A tryptophan in a loop of YchJ, a UPF0225 protein from Methylophaga frappieri, marks the site examined here. The surrounding helices and strands supply a mixture of aromatic, aliphatic and charged side chains. The binder is a nanobody (VHH), and each mutant is compared with the reference, the best design up to that point. All structures and outcomes are computed from modelled complexes, and none is measured.

Target sequence: MATQLMRARYSAFTLGKIDFLLQTLHPDKRQPDDREHLETICATTTWLGLTILANTQQTDTASVEFVAFYDDSPLGQLHERSQFTYETGLWFYRDGLILPPVSLPRNAVCLCGSGLKFKRCHGR

Starting nanobody: QVQLQESGGGLVQPGGSLRLSCAASGSGLYYYFYGWYRQPPGKQREWVATINRRNLTLYADSVKGRFAISRDNAKNTVYLQMNDLKPEDTAVYYCNASLFDGRSWGQGTQVTVSS

Modelled complex:
């Protein structure tokens, strides 16, 4: 399922599994410098969590909307609606539409694991 | 959607300097890592520099100590200061904005280093 691939690709970003990210990118969307690009993202980003917000799946296509958080000040977030295709028994990521940031509760515990409220940590 | 526009390219002598600019517009601008890539004549596009939101910077070995990437959040603009330019720095320079695999590119600006 496309949501399983989305979660696996997120884990690959957290673990620096570049070959998996390249293999699961649809061939039509590949660029000659993708390896360097993905290595740079993994080297410069600490991911803090992933939340799937919505998904729709048809036989050969899927859309997955998610928010991923990364360690930045203020808190980094990537809110994306991603497109996937099912071809020859495999799901592939194609591209995504970047969406506006989601609102976070200021009094909730911060995602970084500090134990501080968001407003006193990454929400300053 | 992020849109990017480069400027500041031109002809410069070896040892000279240029500053490239990349104006960003659209929504979600603070999500992005920004970078500079270049495509030398007859070669594939290659990575030059990256800056994240915390101003953490990374550079290709070929430009370390000579190039500096920076950003001005008030102007939504990313810069590449290029010093001590060499003929091998001749290329079309592209600004890039990215997070996961989604990449937005500018149209490119030509830099020519020649006597």
């Amino acid at each position: 399922m496309a949501t399983q691939l989305m979660r696996a690709r997120y884990s690959a970003f957290t673990l620096g599994k570049i070959d998996f990210l390249l293999q699961t990118l649809h061939p039509d969307k590949r660029q000659p410098d993708d390896r360097e690009h993905l290595e740079t993202i993994c080297a410069t980003t600490t991911w803090l969590g992933l939340t799937i917000l919505a998904n729709t799946q048809q036989t050969d296509t899927a859309s997955v909307e998610f928010v991923a958080f990364y360690d930045d000040s203020p808190l980094g977030q990537l809110h994306e609606r991603s497109q996937f295709t099912y071809e020859t028994g495999l799901w592939f990521y194609r591209d995504g539409l970047i969406l506006p940031p989601v609102s976070l509760p200021r009094n909730a515990v911060c995602l970084c694991g500090s134990g501080l409220k968001f407003k006193r940590c990454h929400g300053r | 959607q992020v849109q990017l526009q480069e400027s500041g390219g031109g002809l410069v002598q070896p040892g000279g300097s240029l500053r490239l600019s990349c104006a960003a517009s659209g929504s979600g601008l603070y999500y992005y890592f920004y970078g500079w890539y270049r495509q030398p004549p007859g070669k594939q596009r290659e990575w030059v520099a990256t800056i994240n939101r915390r101003n953490l910077t990374l550079y290709a070995d070929s430009v370390k100590g000579r190039f500096a990437i920076s950003r001005d959040n008030a102007k939504n603009t990313v810069y590449l200061q290029m010093n001590d330019l060499k003929p091998e720095d001749t290329a079309v320079y592209y600004c890039n904005a990215s997070l996961f695999d989604g990449r937005s590119w500018g149209q490119g600006t030509q830099v020519t280093v020649s006597s």

Numbering is sequential along each chain and follows no antibody scheme. Mutations always belong to the nanobody, whose binding loops are CDR1, CDR2 and CDR3. The starting design cannot be placed reliably on the target.

## Mutant 1: R54K and L99V

R54K exchanges basic residues in CDR2, and L99V shortens a CDR3 side chain. Neither original residue has assignable contacts. Predicted binding is essentially unchanged, and the starting design remains the reference. The mutant also lacks a dependable pose, so no structural explanation is available.

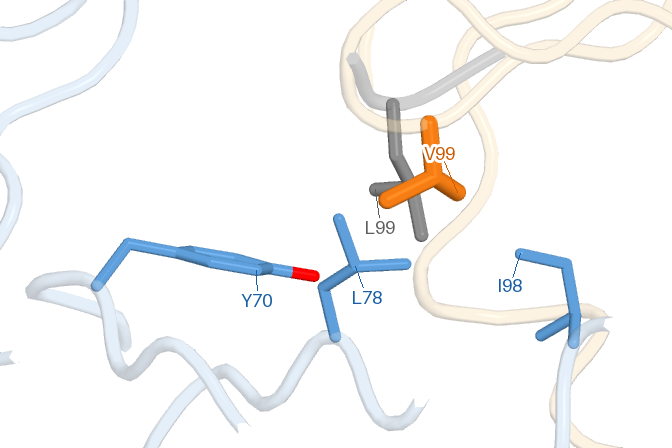
L99V is shown near target Y70, L78 and I98, with the old side chain gray, the new one orange and target residues blue. Throughout, dashed lines are the polar contacts of just the one model drawn; the discussion ignores those that don't recur across predictions.

## Mutant 2: F100M and G102T

In CDR3, still without defined contacts, F100M replaces a rigid ring with a flexible chain and G102T adds a small polar side chain. Predicted binding is stronger, and both mutations are kept.

A credible pose emerges. M100 lies against target F13, W47 and L78, and its backbone hydrogen-bonds to target H37. T102 hydrogen-bonds to target E80 and touches target I98. Methionine may adapt well to this hydrophobic cluster while threonine secures its polar edge, although their contributions cannot be separated.

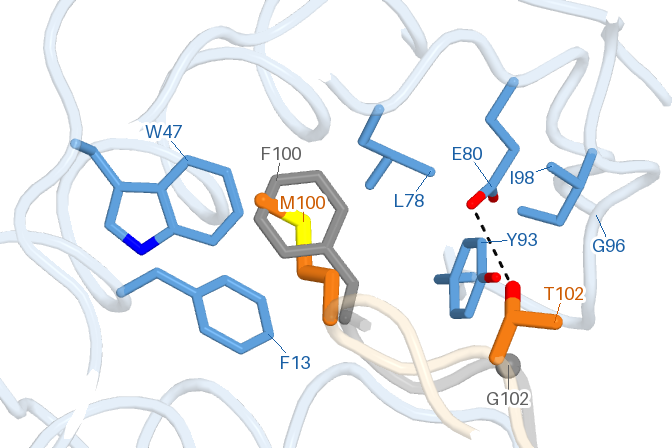
F100M and G102T appear with target F13, W47, L78, E80 and I98.

## Mutant 3: F33V, R53W and T102H

F33V removes a CDR1 ring that rests on target I41 and Y70. R53W replaces a CDR2 arginine that forms a salt bridge with target D72 and a hydrogen bond to the backbone of target P74. T102H enlarges the residue beside target E80 and I98. Together they strengthen predicted binding and become part of the reference.

V33 retains target I41, while W53 lies on target Y70 and D72. H102 preserves the threonine's contacts and also reaches target L78 and G96. Nanobody L99 gains target Y70, whereas nanobody Q1 and Y37 lose contacts. Broader packing plausibly outweighs the lost salt bridge, but no single mutation can take the credit.

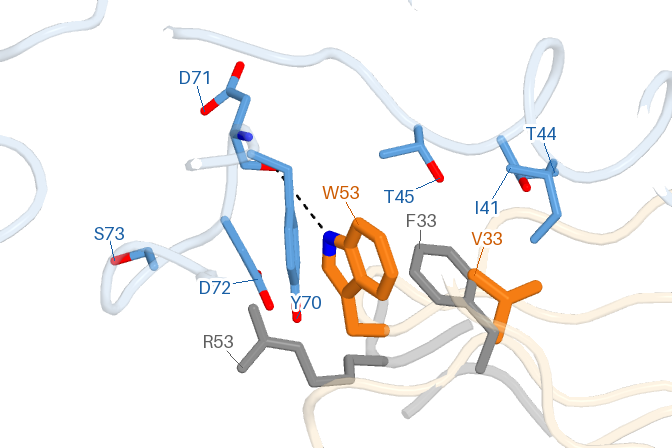
R53W and F33V are drawn with target I41, T44, Y70 and D72.

## Mutant 4: N52A and R54G

N52A removes a CDR2 amide that hydrogen-bonds to the backbone of target T44, and R54G removes an arginine paired with target D71 and D72. Predicted binding weakens, so the reference stands.

A52 merely rests on target T44, and G54 scarcely reaches target D72. Nanobody framework residues R45 and W47 also lose contacts. The cost may come from the missing polar interactions or from the flexibility that glycine adds.

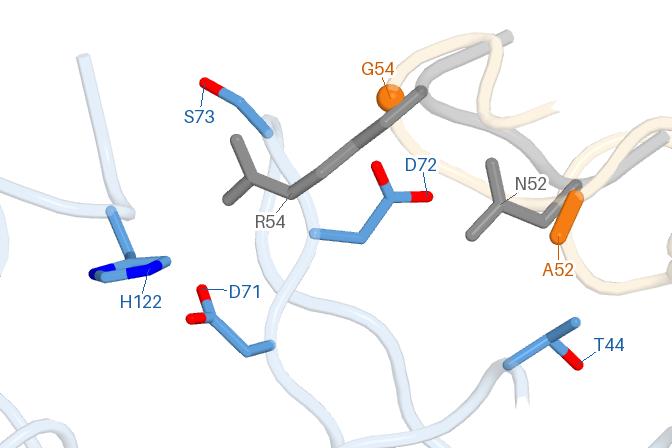
R54G and N52A are shown beside target T44, D71 and D72.

## Mutant 5: S98L and D101N

S98L enlarges a CDR3 serine that touches target I41. D101N neutralizes an aspartate that pairs with target R9 and lies against target F13 and Y93. The mutant has much weaker predicted binding and is discarded.

No reliable pose remains. Crowding at nanobody position 98 and loss of the salt bridge are both plausible causes.

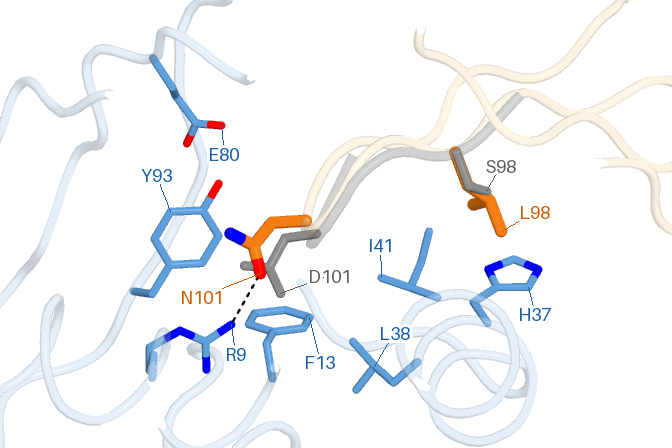
D101N and S98L appear among target R9, F13, H37, I41 and Y93.

## Mutant 6: L56N

L56N substitutes an amide for the CDR2 leucine resting on target T44. Binding is predicted to be weaker, and leucine stays.

N56 finds no lasting partner. Nanobody Y32 and W47 lose their packing, although nanobody R103 settles against target D34. A nonpolar side chain probably suits this position because it can cover the threonine's methyl group without having to shed tightly held water.

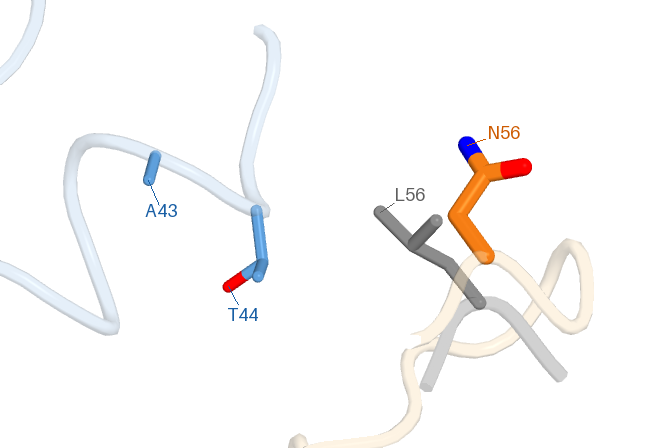
L56N is drawn next to target A43 and T44.

## Mutant 7: R103S

R103S truncates a CDR3 arginine that forms salt bridges with target D33 and D34, hydrogen-bonds to target Q31 and leans on target H37. Predicted binding becomes far weaker, and the reference keeps its arginine.

The mutant can no longer be positioned with confidence. This single mutation isolates the importance of R103, which probably lies in having both the charge and the reach to engage the target's acidic pair.

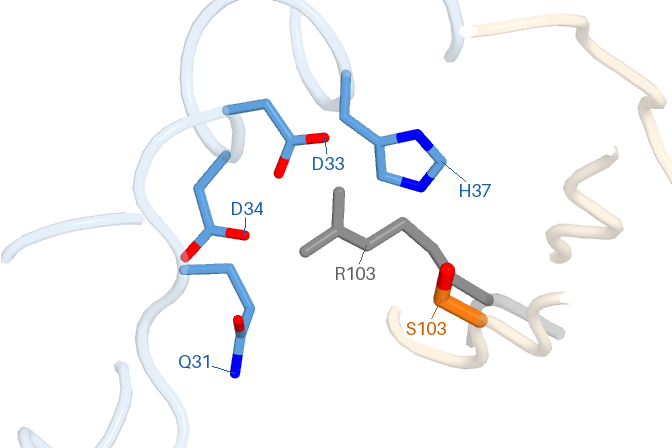
R103S is shown with target Q31, D33, D34 and H37.

## Mutant 8: R54K

R54K returns, this time alone, replacing the arginine that bridges target D71 and D72 and bonds to the backbone of the former. The result is stronger predicted binding, and lysine is carried forward.

K54 only grazes target D71, and nanobody Y31 and Y32 lose some packing, so the contacts do not explain the gain. The arginine's interactions appear dispensable, which suggests that mutant 4 suffers instead from N52A, from glycine's flexibility or from losing the positive charge altogether.

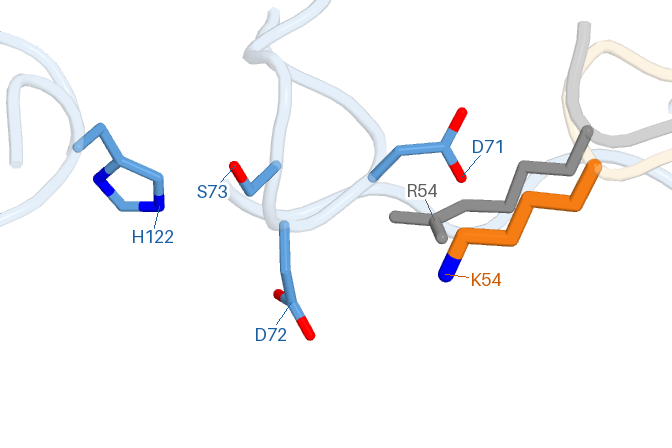
R54K appears beside target D71, D72 and S73.

## Mutant 9: Y31R and N96R

Y31R replaces a CDR1 tyrosine that contacts target Y70, P74 and G76. N96R lengthens a CDR3 residue with no consistent partner. Predicted binding strengthens, making this mutant the reference.

R31 keeps only packing against target Y70, but R96 forms salt bridges with target D33 and E36 and lies on target H37. Nanobody Y37 gains a hydrogen bond to target E36, and W53 gains one to the backbone of target D71, while nanobody R45 and W47 lose contacts. The new charge pairing is the likeliest source of the gain, though N96R is not tested alone.

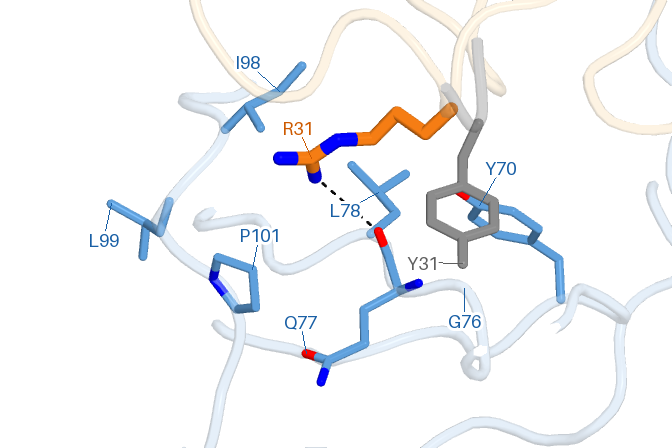
Y31R is drawn with target Y70, G76, Q77 and L78.

## Mutant 10: D101Y and R103K

D101Y puts an aromatic ring in place of the partner of target R9. R103K alters the basic residue that engages target Q31, D33, D34 and H37. Far weaker predicted binding follows, and neither mutation is retained.

The pose becomes uncertain. Tyrosine cannot reproduce the salt bridge, and lysine lacks arginine's broad hydrogen-bonding group, so either mutation could be responsible.

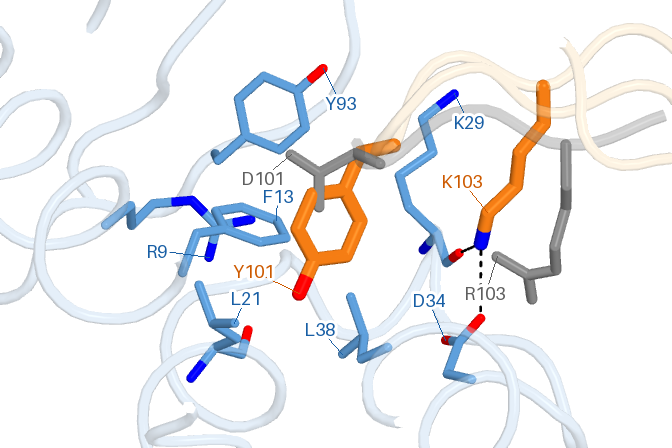
D101Y and R103K are shown among target R9, F13, D34 and Y93.

## Mutant 11: R31T and L99I

R31T shortens the residue on target Y70, and L99I moves the branch point of a side chain touching target L78. Predicted binding stays about level, and the reference is unchanged.

T31 still meets target Y70, while I99 contacts target W47 as well as L78. Both mutations may be nearly neutral, or their effects may cancel.

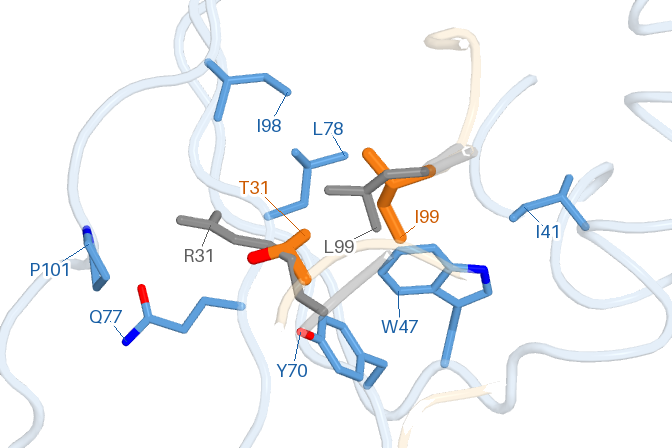
L99I and R31T appear with target W47, Y70 and L78.

## Mutant 12: D101I and R103Y

D101I and R103Y remove the charges that pair with target R9 and with target D33 and D34, respectively. Predicted binding is much weaker, and the mutant is set aside.

Here a pose survives. I101 still lies against target F13 and Y93, and Y103 hydrogen-bonds to target D34, but the salt bridges at both positions vanish. Nanobody Y37 and W53 lose hydrogen bonds, although R31 gains a salt bridge to target D72. Packing and a neutral hydrogen bond seem poor substitutes for the CDR3 charge pairs.

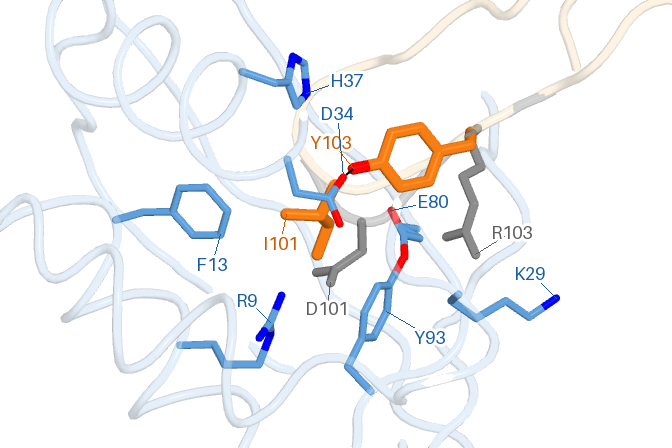
R103Y and D101I are shown near target R9, F13, D34 and Y93, with the old binder laid onto the new pose.

## Mutant 13: R31P, D101K and H102Y

R31P introduces proline at the contact with target Y70, and D101K reverses the charge facing target R9. H102Y replaces the ring that bonds to target E80 and touches target G96 and I98. Predicted binding weakens sharply, leaving the reference in place.

No trustworthy pose is found. Repulsion between K101 and target R9 is a reasonable suspect, but the constrained backbone and larger ring may contribute.

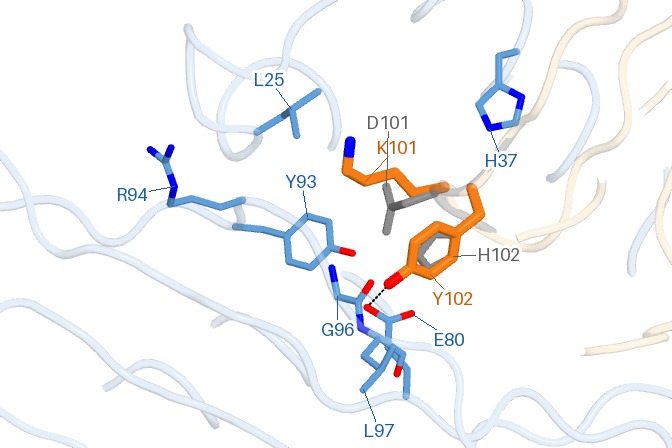
D101K and H102Y are drawn with target H37, E80, Y93 and G96.

## Mutant 14: Y30S, R96N and S98Y

Y30S trims a CDR1 residue that just brushes target D72. R96N withdraws the partner of target D33 and E36, and S98Y enlarges a serine now hydrogen-bonded to target H37. The combination is predicted to bind far more weakly and is dropped.

Its placement is unresolved. Because earlier references hold a pose with N96, that reversion alone seems insufficient, and suspicion again falls on bulk at nanobody position 98.

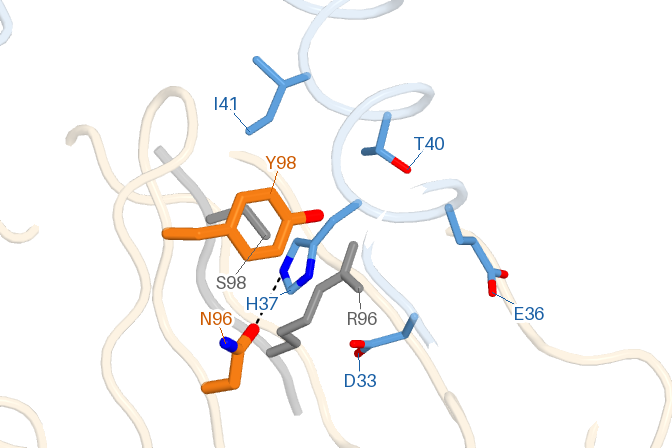
S98Y and R96N appear beside target D33, E36, H37 and I41.

## Mutant 15: Y30R and L99I

Y30R places a positive charge at the marginal contact with target D72, and L99I again reshapes the residue on target L78. Predicted binding is stronger, and both mutations enter the reference.

R30 forms a salt bridge with target D72, while I99 spans target W47, Y70 and L78. Target H37 now hydrogen-bonds to nanobody R103 in place of S98. Since L99I brings no net gain in mutant 11, the new salt bridge may matter more, although neither mutant isolates it.

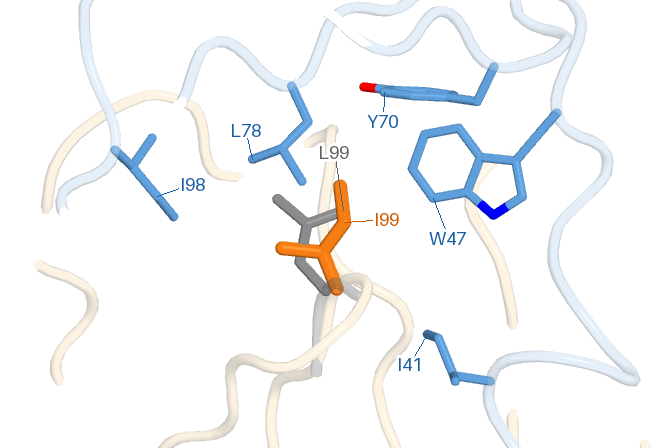
L99I is shown among target I41, W47, Y70 and L78.

## Mutant 16: L56Y and S98R

L56Y sets a ring at the contact with target T44. S98R lengthens a serine that now only skims target H37 and I41. Predicted binding is far weaker, so the reference holds.

The mutant has no well-defined pose. Leucine, tyrosine and arginine at nanobody position 98 all accompany this result despite their different chemistry. That points to limited space, although each comes with other mutations.

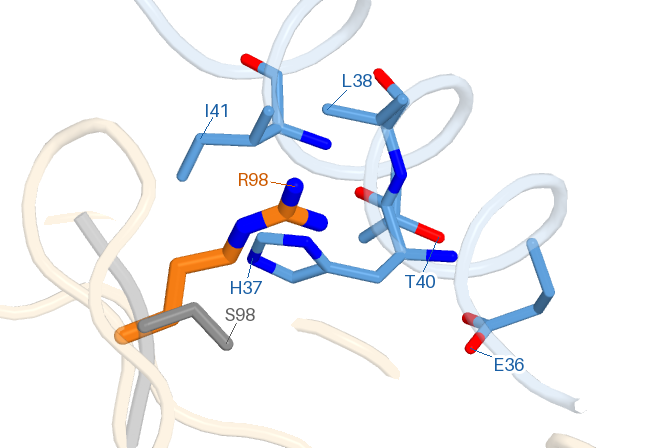
S98R is drawn near target E36, H37 and I41, with the mutant laid onto the earlier design's pose.

## Mutant 17: V33N

V33N introduces a polar group where valine sits against target I41 and T44. The mutation weakens predicted binding and is not kept.

N33 still touches target I41 and adds hydrogen bonds to target T44 and T45, while nanobody R103 loses its bond to target H37. The new bonds probably fail to repay the cost of removing water from an amide beside a hydrophobic residue.

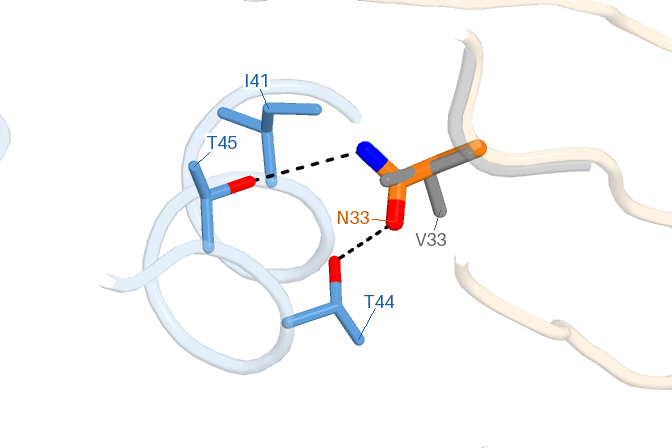
V33N appears with target I41, T44 and T45.

## Mutant 18: R31F, I99N and R103V

R31F changes the residue on target Y70, I99N makes the contact with target W47, Y70 and L78 polar, and R103V removes the partner of target D33 and D34. Much weaker binding is predicted, and the reference is retained.

The complex cannot be modelled with confidence. Judging from mutant 7, losing R103 could suffice, and an amide in the hydrophobic cluster may add to the penalty.

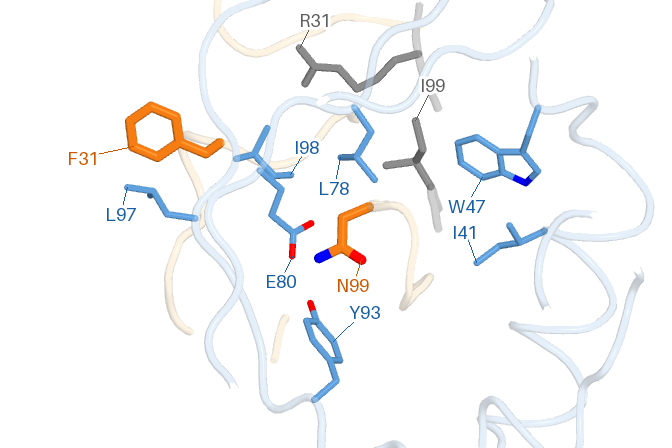
I99N and R31F are shown with target I41, W47, L78 and I98.

## The final design and the demands of the site

Mutant 15 is the best design overall, with a confidently modelled interface and far stronger predicted binding than the start. It carries Y30R, Y31R, F33V, R53W, R54K, N96R, L99I, F100M and G102H.

Final sequence: QVQLQESGGGLVQPGGSLRLSCAASGSGLRRYVYGWYRQPPGKQREWVATINWKNLTLYADSVKGRFAISRDNAKNTVYLQMNDLKPEDTAVYYCRASIMDHRSWGQGTQVTVSS

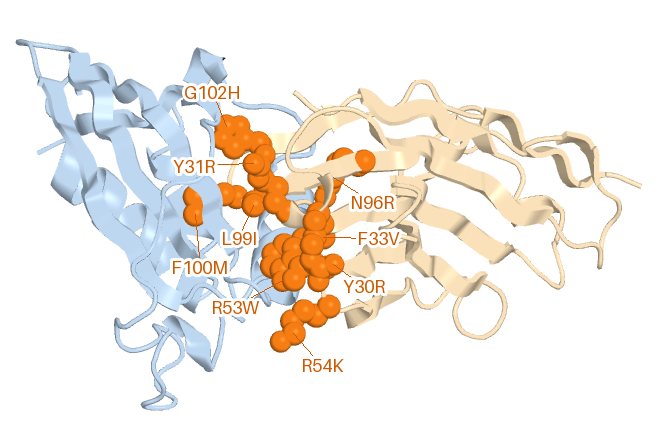
The whole final complex shows the target in pale blue, the nanobody in pale orange and the side chains that differ from the start as orange spheres.

The predictions favor a CDR3 with a hydrophobic centre flanked by matched charges. Nanobody I99 and M100 together cover target F13, W47, F66, Y70 and L78. Around them, the preferred residues are aspartate at 101 for target R9, histidine at 102 for target E80, and arginines at 96 and 103 for the acidic patch of target D33, D34 and E36. Of these, R103 has the most direct support.

In the other loops, the predictions favor aliphatic residues at 33 and 56 against target I41 and T44, tryptophan at 53 over target Y70, and arginine at 30 and lysine at 54 near target D72 and D71. Asparagine at 52 may help by bonding to the target backbone. The predictions argue against polar amides at 33 or 56, against losing the arginine at 103 and, on evidence from combined mutations only, against removing the negative charge at 101 or enlarging the serine at 98.